Engineer: An aspartate near the end of a helix marks our site on prebacteriocin from Lacticaseibacillus.

The target is: MTDKRETLMSMLSKAYANPTIKAEPALRALIETNAKKVDEGDDDKAYVTAVTQLSHDISKYYLIHHAVPEELVAVFNYIKKDVPAADIDAAHYRAQALAAGLIAIPIVWGH

The starting nanobody is: DVQLVESGGGLVQPGGSLRLSCAASESISSRHSMAWYRQGPGEQRELVAVIFSRGITMYADSVKGRFTISRDNAKNMVYLLMSNLRPEDTAVYYCNRFKGTPWGQGTQVTVSS

The two are predicted to dock like this:
Amino acid sequence: MTDKRETLMSMLSKAYANPTIKAEPALRALIETNAKKVDEGDDDKAYVTAVTQLSHDISKYYLIHHAVPEELVAVFNYIKKDVPAADIDAAHYRAQALAAGLIAIPIVWGH
Amino acid sequence: DVQLVESGGGLVQPGGSLRLSCAASESISSRHSMAWYRQGPGEQRELVAVIFSRGITMYADSVKGRFTISRDNAKNMVYLLMSNLRPEDTAVYYCNRFKGTPWGQGTQVTVSS
């Protein structure tokens, strides 16, 4: 069985390798910190806690910068089904960003 | 807590190779992510490579394609295989848990003609 955790770790590693993301200290720190949390948990509760924090961190980055790199949009979309509904403000930011289309237009970031 | 001993450093010519070793005490678990860092003359310590407990790796851009981190959990060892070394790779190299403390003495790598 493919572990959701393994898939998420692979996506974070791929995002970390992106030179544009690595040039931004805030994005580097976001990925490093959250990758550690995702990796080190051993049960479903630890996984849910880690992806909830990751979802929050990505949403906070969007709130401040009004954009999120394509690789982190993919991460956000992968984890959103596992974030508890009780985390309304994180879910709220995700819905607003996706509805506005601001984080789903990667071509703007590529130029 | 965890005791980590780095070894394998030395003097090499540009383009050369070295393998660094990190011997960990018995407190390393399969759930711990391990990392190599380095600190060059007059510079801050920087992350070089991470190996996560599940085997996924991450590399600093400056070493990607030249360095390979690996681990042998049965032996409590972490390795850094360094290839195509450059003068700017000259530093003291440290092994630790990823984002962990405290630091050991490190192992000196010097790349010079």

Analyst: That is target D39, which meets the binder's CDR2 loop. Numbering is sequential along each chain, with no antibody scheme. All structures and outcomes here are computed, not measured.

Engineer: The first trial changes the binder: R to I at position 31, I to P at 56 and F to M at 98. What happens?

Analyst: The modelled interface deteriorates sharply, leaving no reliable pose. The original residues formed a salt bridge with target D42 and packed against target M9, E32 and K36. No single replacement can be blamed.

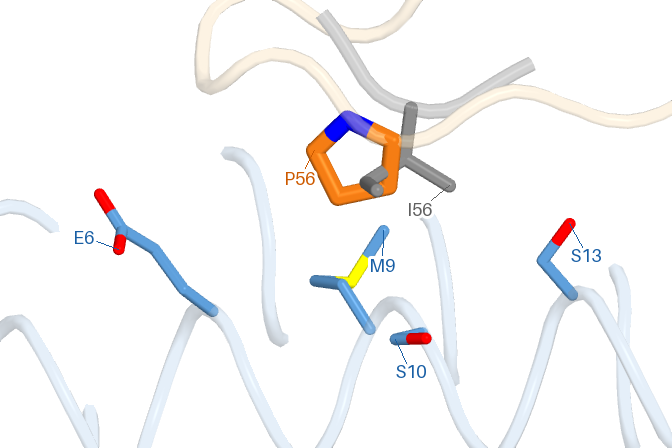
I to P at position 56 near target M9 and S13, with the old side chain gray, the new orange and target residues blue. Here and below, any dashes link polar atoms that lie close in one sampled model; the text follows the consensus of the predictions, so the two can differ.

Engineer: F to Y at position 52, in CDR2?

Analyst: It is predicted to bind far more weakly. The ring still meets target M9, A35 and D39, adding K36 and a hydrogen bond to E32's backbone. However, binder K99 loses its salt bridge to target E32, so accommodating the hydroxyl may disturb that pairing.

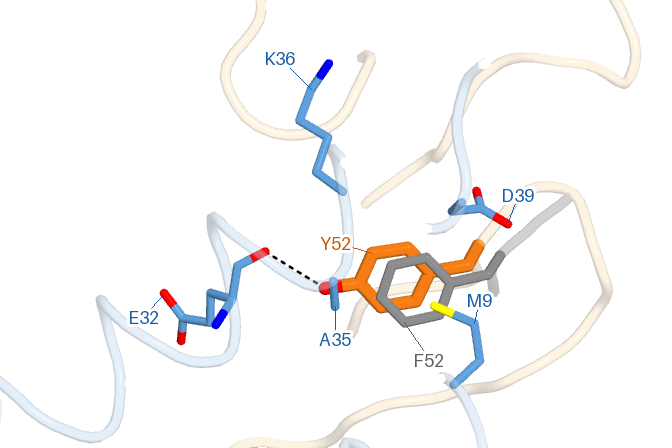
F to Y at position 52, with target M9, E32 and A35.

Engineer: S to F at position 53?

Analyst: Predicted binding is essentially unchanged. The backbone hydrogen bond to target D39 survives while serine's side-chain bond goes, suggesting the hydroxyl is dispensable.

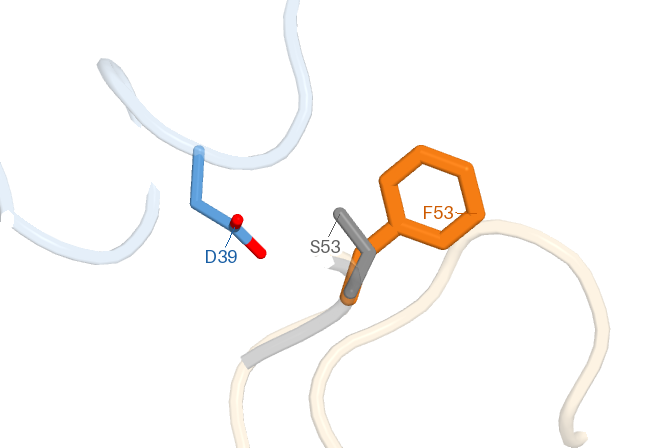
S to F at position 53, beside target D39.

Engineer: R to N at position 54?

Analyst: This is expected to reduce affinity. Arginine, though near the like-charged target R5, bonded to target D39, G41 and D42. The shorter, neutral asparagine only grazes the surface.

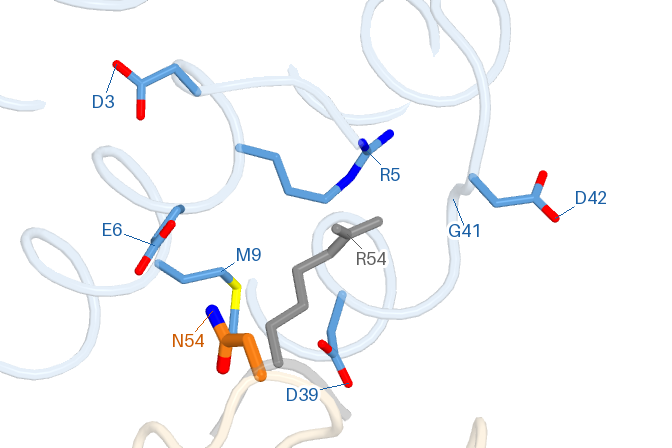
R to N at position 54, with target R5, D39 and D42.

Engineer: R to V at position 54, with F to V at 98 in CDR3?

Analyst: The pair is computed to be highly unfavorable, and no dependable pose emerges. Valines probably cannot reproduce arginine's polar bonds or the ring's broad packing.

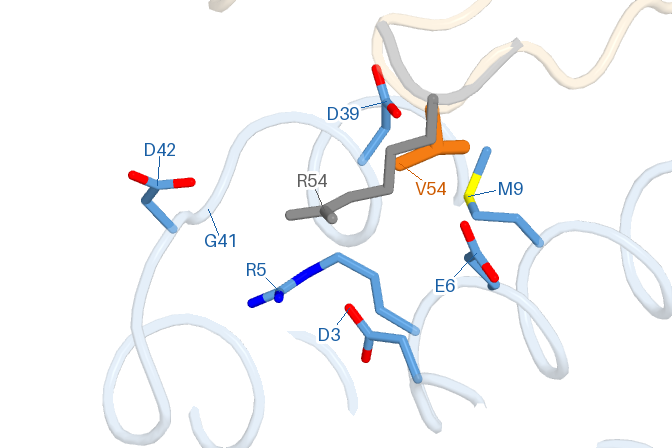
R to V at position 54, overlaid on the earlier pose near target D39 and D42.

Engineer: R to H at position 54?

Analyst: That is predicted to diminish binding. Histidine merely brushes target R5, E6 and D39, apparently giving up arginine's bonds without compensation, as asparagine does.

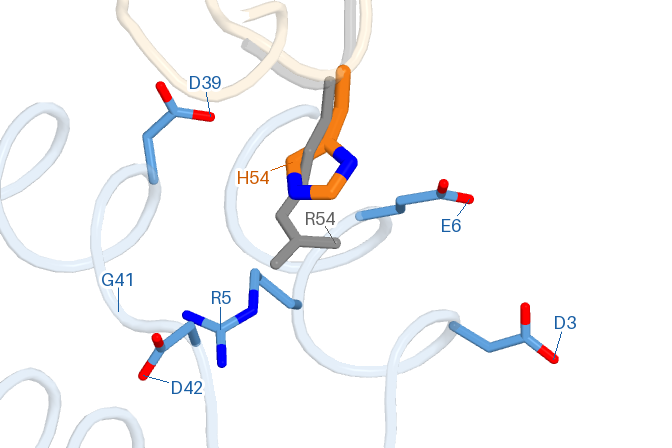
R to H at position 54, with target R5, E6 and D39.

Engineer: F to K at position 52 and I to Y at 56?

Analyst: The modelled interface deteriorates greatly, with no trustworthy pose. Both original residues lay against target M9, whose nonpolar side chain may suit neither added charge nor added bulk.

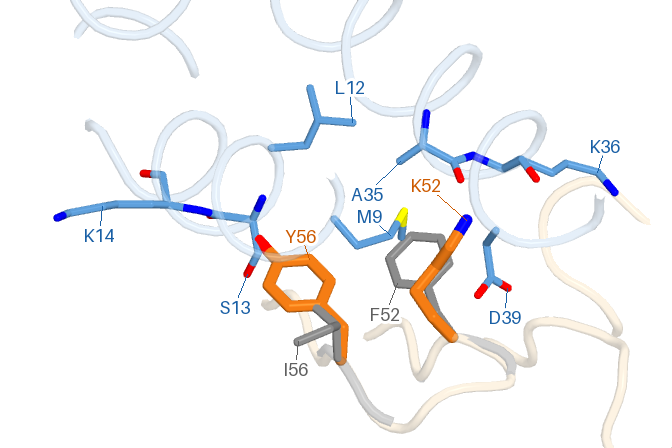
F to K at position 52 and I to Y at 56, overlaid on the earlier pose near target M9.

Engineer: S to G at position 33 in CDR1, F to R at 52 and S to N at 53?

Analyst: Much weaker binding is predicted. All three sat near target D39. Losing the aromatic ring is a plausible cause, but there is no credible pose to inspect.

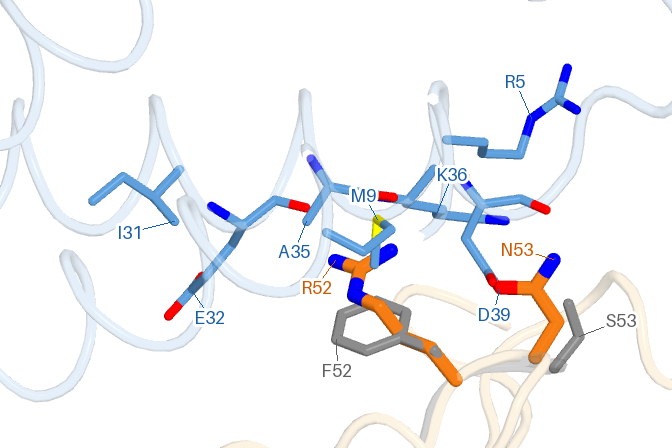
F to R at position 52 and S to N at 53, overlaid on the earlier pose near target D39.

Engineer: F to E at position 52 alone?

Analyst: It is computed to be strongly unfavorable, and placement becomes uncertain. A carboxylate would replace nonpolar packing and might repel target D39.

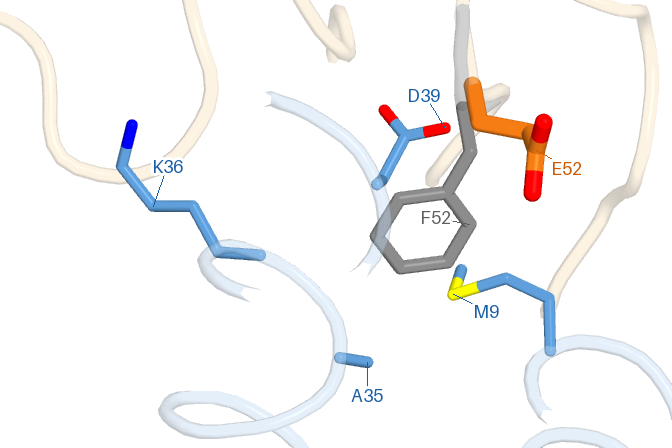
F to E at position 52, overlaid on the earlier pose near target M9, A35 and D39.

Engineer: I to V at position 56 and M to F at 58, both in CDR2?

Analyst: The modelled interface improves, making this the best design so far. Valine retains contact with target M9. Phenylalanine keeps methionine's contacts with target S13 and Y16 and adds L12, I31, E32 and A35. The ring probably fills the space between helices better, though neither replacement is isolated.

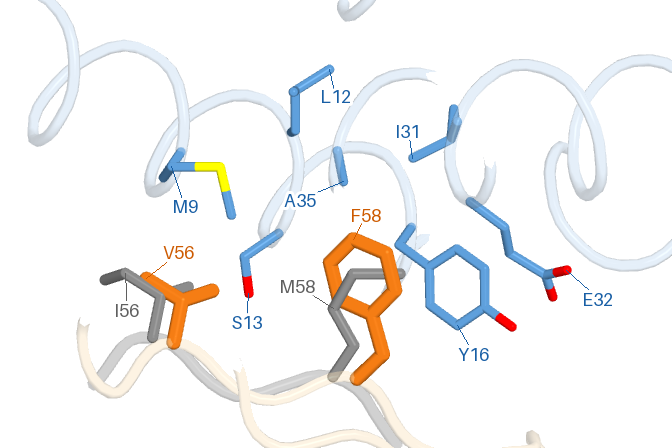
I to V at position 56 and M to F at 58, with target M9, Y16 and I31.

Engineer: On that design, S to G at position 33?

Analyst: This is expected to enhance affinity and is carried forward. Serine skimmed target K36 and D39, glycine skims only D39, and binder K99 loses contact with target T33. These contacts do not explain the gain.

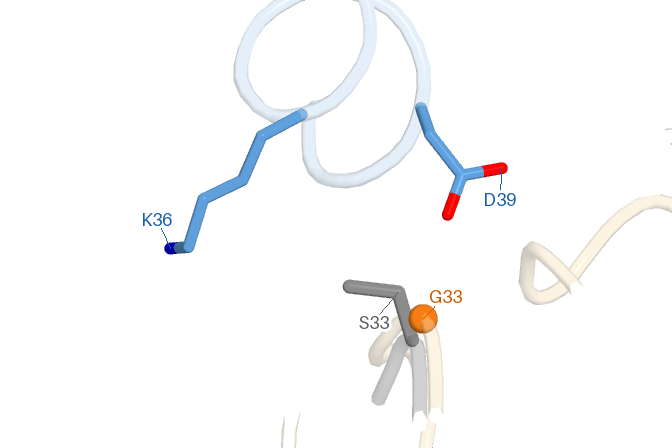
S to G at position 33, with target K36 and D39.

Engineer: S to R at position 53, R to A at 54 and T to K at 57?

Analyst: The variant is predicted to bind more tightly and becomes the best design so far. Binder R53 hydrogen-bonds to the backbones of target D39 and E40, and takes over the target D42 salt bridge from binder R31. Binder A54 gives up arginine's side-chain bonds and its proximity to target R5, but keeps the backbone bond to target D39 and meets M9. Moving the positive charge may suit this acidic patch, although the effects are inseparable. Binder H32 also gains a hydrogen bond to target E40, while position 57 loses its bond to target S13 and binder F58 leaves target L12.

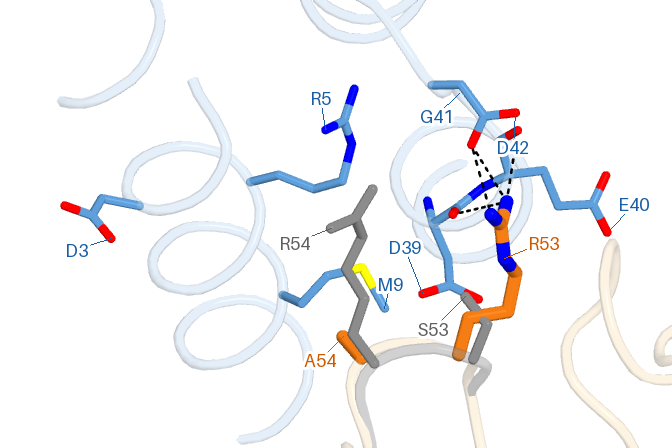
S to R at position 53 and R to A at 54, with target R5, D39, E40 and D42.

Engineer: From there, F to Y at position 52 and V to Y at 56?

Analyst: A large loss of affinity is expected. Binder Y56 adds contact with target S10, but Y52 again bonds to target E32's backbone while binder K99 loses its salt bridge, suggesting the same disturbance as before.

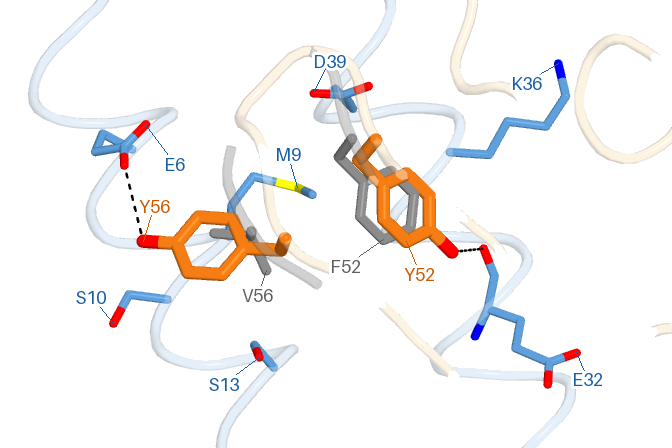
F to Y at position 52 and V to Y at 56, with target M9, S10 and E32.

Engineer: G to Y at position 33, Y to I at 59 and K to G at 99?

Analyst: The modelled interface deteriorates severely, and the pose changes. Binder Y33 meets target E6, M9 and D39, but position 59 loses its backbone bond to target K22, and 99 its salt bridge to target E32. The new contacts apparently cannot compensate.

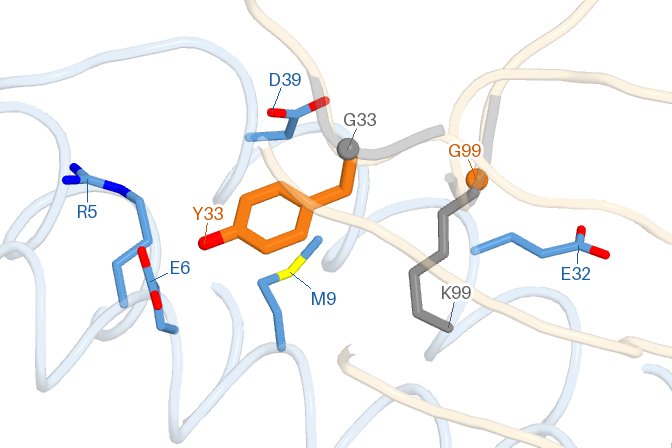
G to Y at position 33 and K to G at 99 near target M9, E32 and D39, with the old binder overlaid on the new pose.

Engineer: R to Q at position 53, Y to S at 59 and F to L at 98?

Analyst: Together they are predicted to diminish binding greatly, with no settled pose. Neutral glutamine cannot form the salt bridge to target D42, though losing either aromatic ring may also matter.

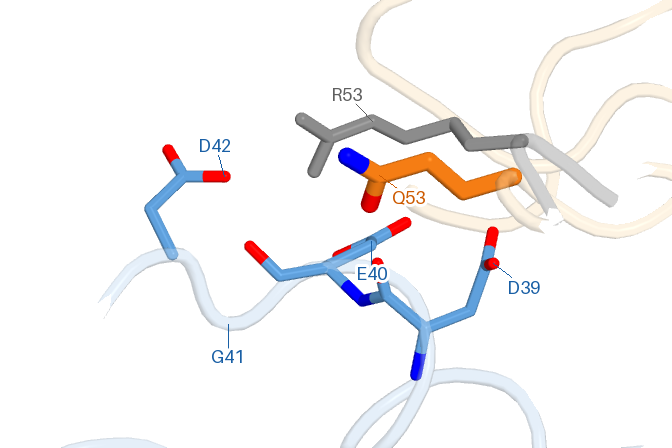
R to Q at position 53, overlaid on the earlier pose near target D39 and D42.

Engineer: H to T at position 32, G to R at 33 and V to L at 56?

Analyst: This trial is computed to be very unfavorable and yields no convincing pose. Histidine bonded to target E40, glycine lay beside it, and valine packed against target M9 and S13. Any of these replacements could contribute.

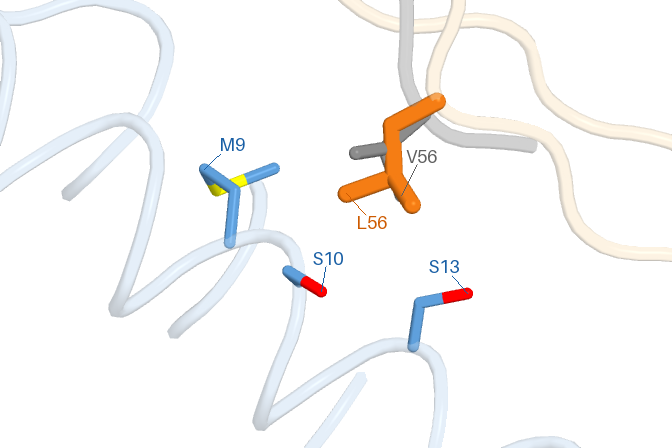
V to L at position 56, overlaid on the earlier pose near target M9 and S13.

Engineer: G to R at position 33 by itself?

Analyst: It too is predicted to bind far more weakly, without a reliable pose. Target D39 and E40 offer complementary charge, but there is probably too little room for arginine.

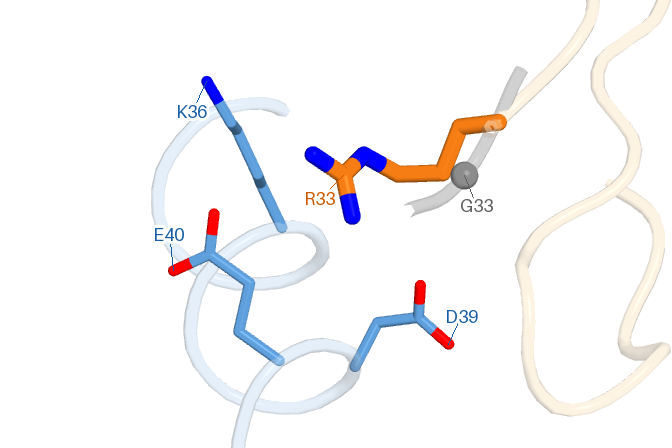
G to R at position 33, with target K36, D39 and E40.

Engineer: V to G at position 56 and F to L at 98?

Analyst: These are expected to reduce affinity substantially. Glycine scarcely reaches target M9 and S13, and leucine keeps target K36 but loses E32. Thinner packing seems to outweigh new contacts from binder G33, R53 and A54.

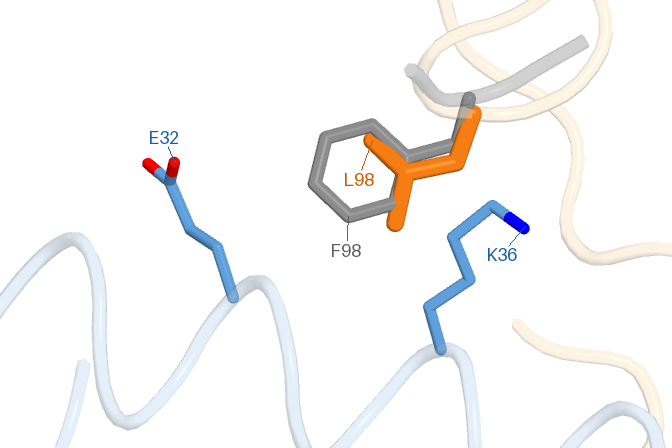
F to L at position 98, with target E32 and K36.

Engineer: F to Y at position 98?

Analyst: The replacement is computed to be unfavorable. Both rings rest against target E32 and K36, so the contacts leave this unexplained.

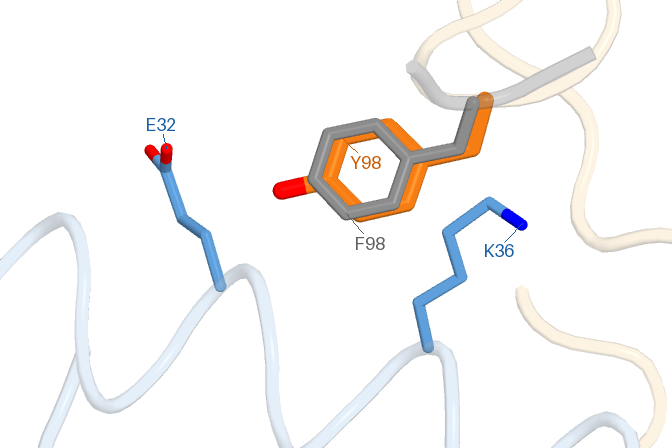
F to Y at position 98, with target E32 and K36.

Engineer: Which design is best overall?

Analyst: The one carrying G33, R53, A54, V56, K57 and F58. Its interface is confidently modelled, and it is predicted to bind far more tightly than the start.

Its sequence is: DVQLVESGGGLVQPGGSLRLSCAASESISSRHGMAWYRQGPGEQRELVAVIFRAGVKFYADSVKGRFTISRDNAKNMVYLLMSNLRPEDTAVYYCNRFKGTPWGQGTQVTVSS

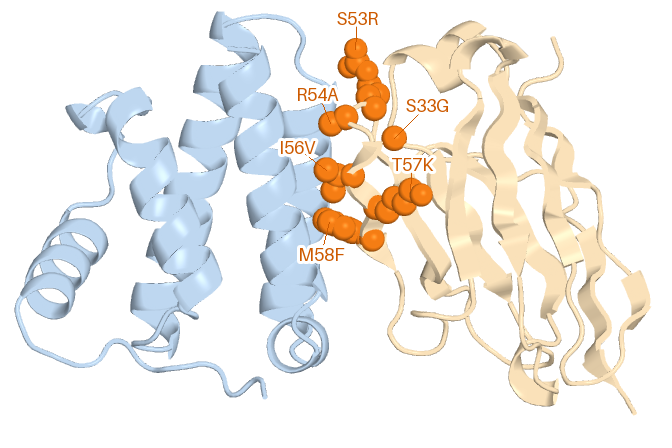
The final complex, with the target pale blue, the binder pale orange and side chains that differ from the start as orange spheres.

Engineer: What does this target want from a binder?

Analyst: The predictions favor a nonpolar CDR2 core, with phenylalanines at 52 and 58 and a compact valine at 56, covering target M9, Y16, I31 and A35. Beside it, they favor backbone hydrogen bonds to target D39, histidine at 32 facing target E40, and an arginine reaching target D42, best seen at 53 alongside alanine at 54. Binder F98 and K99 hold target E32 and K36 through packing and a salt bridge, while binder Y59 and framework D61 engage target K22.

They also favor glycine at 33. They argue against bulk there, charge at 52, tyrosine at 52 or 98, and removing the arginine at 54 without supplying one next door.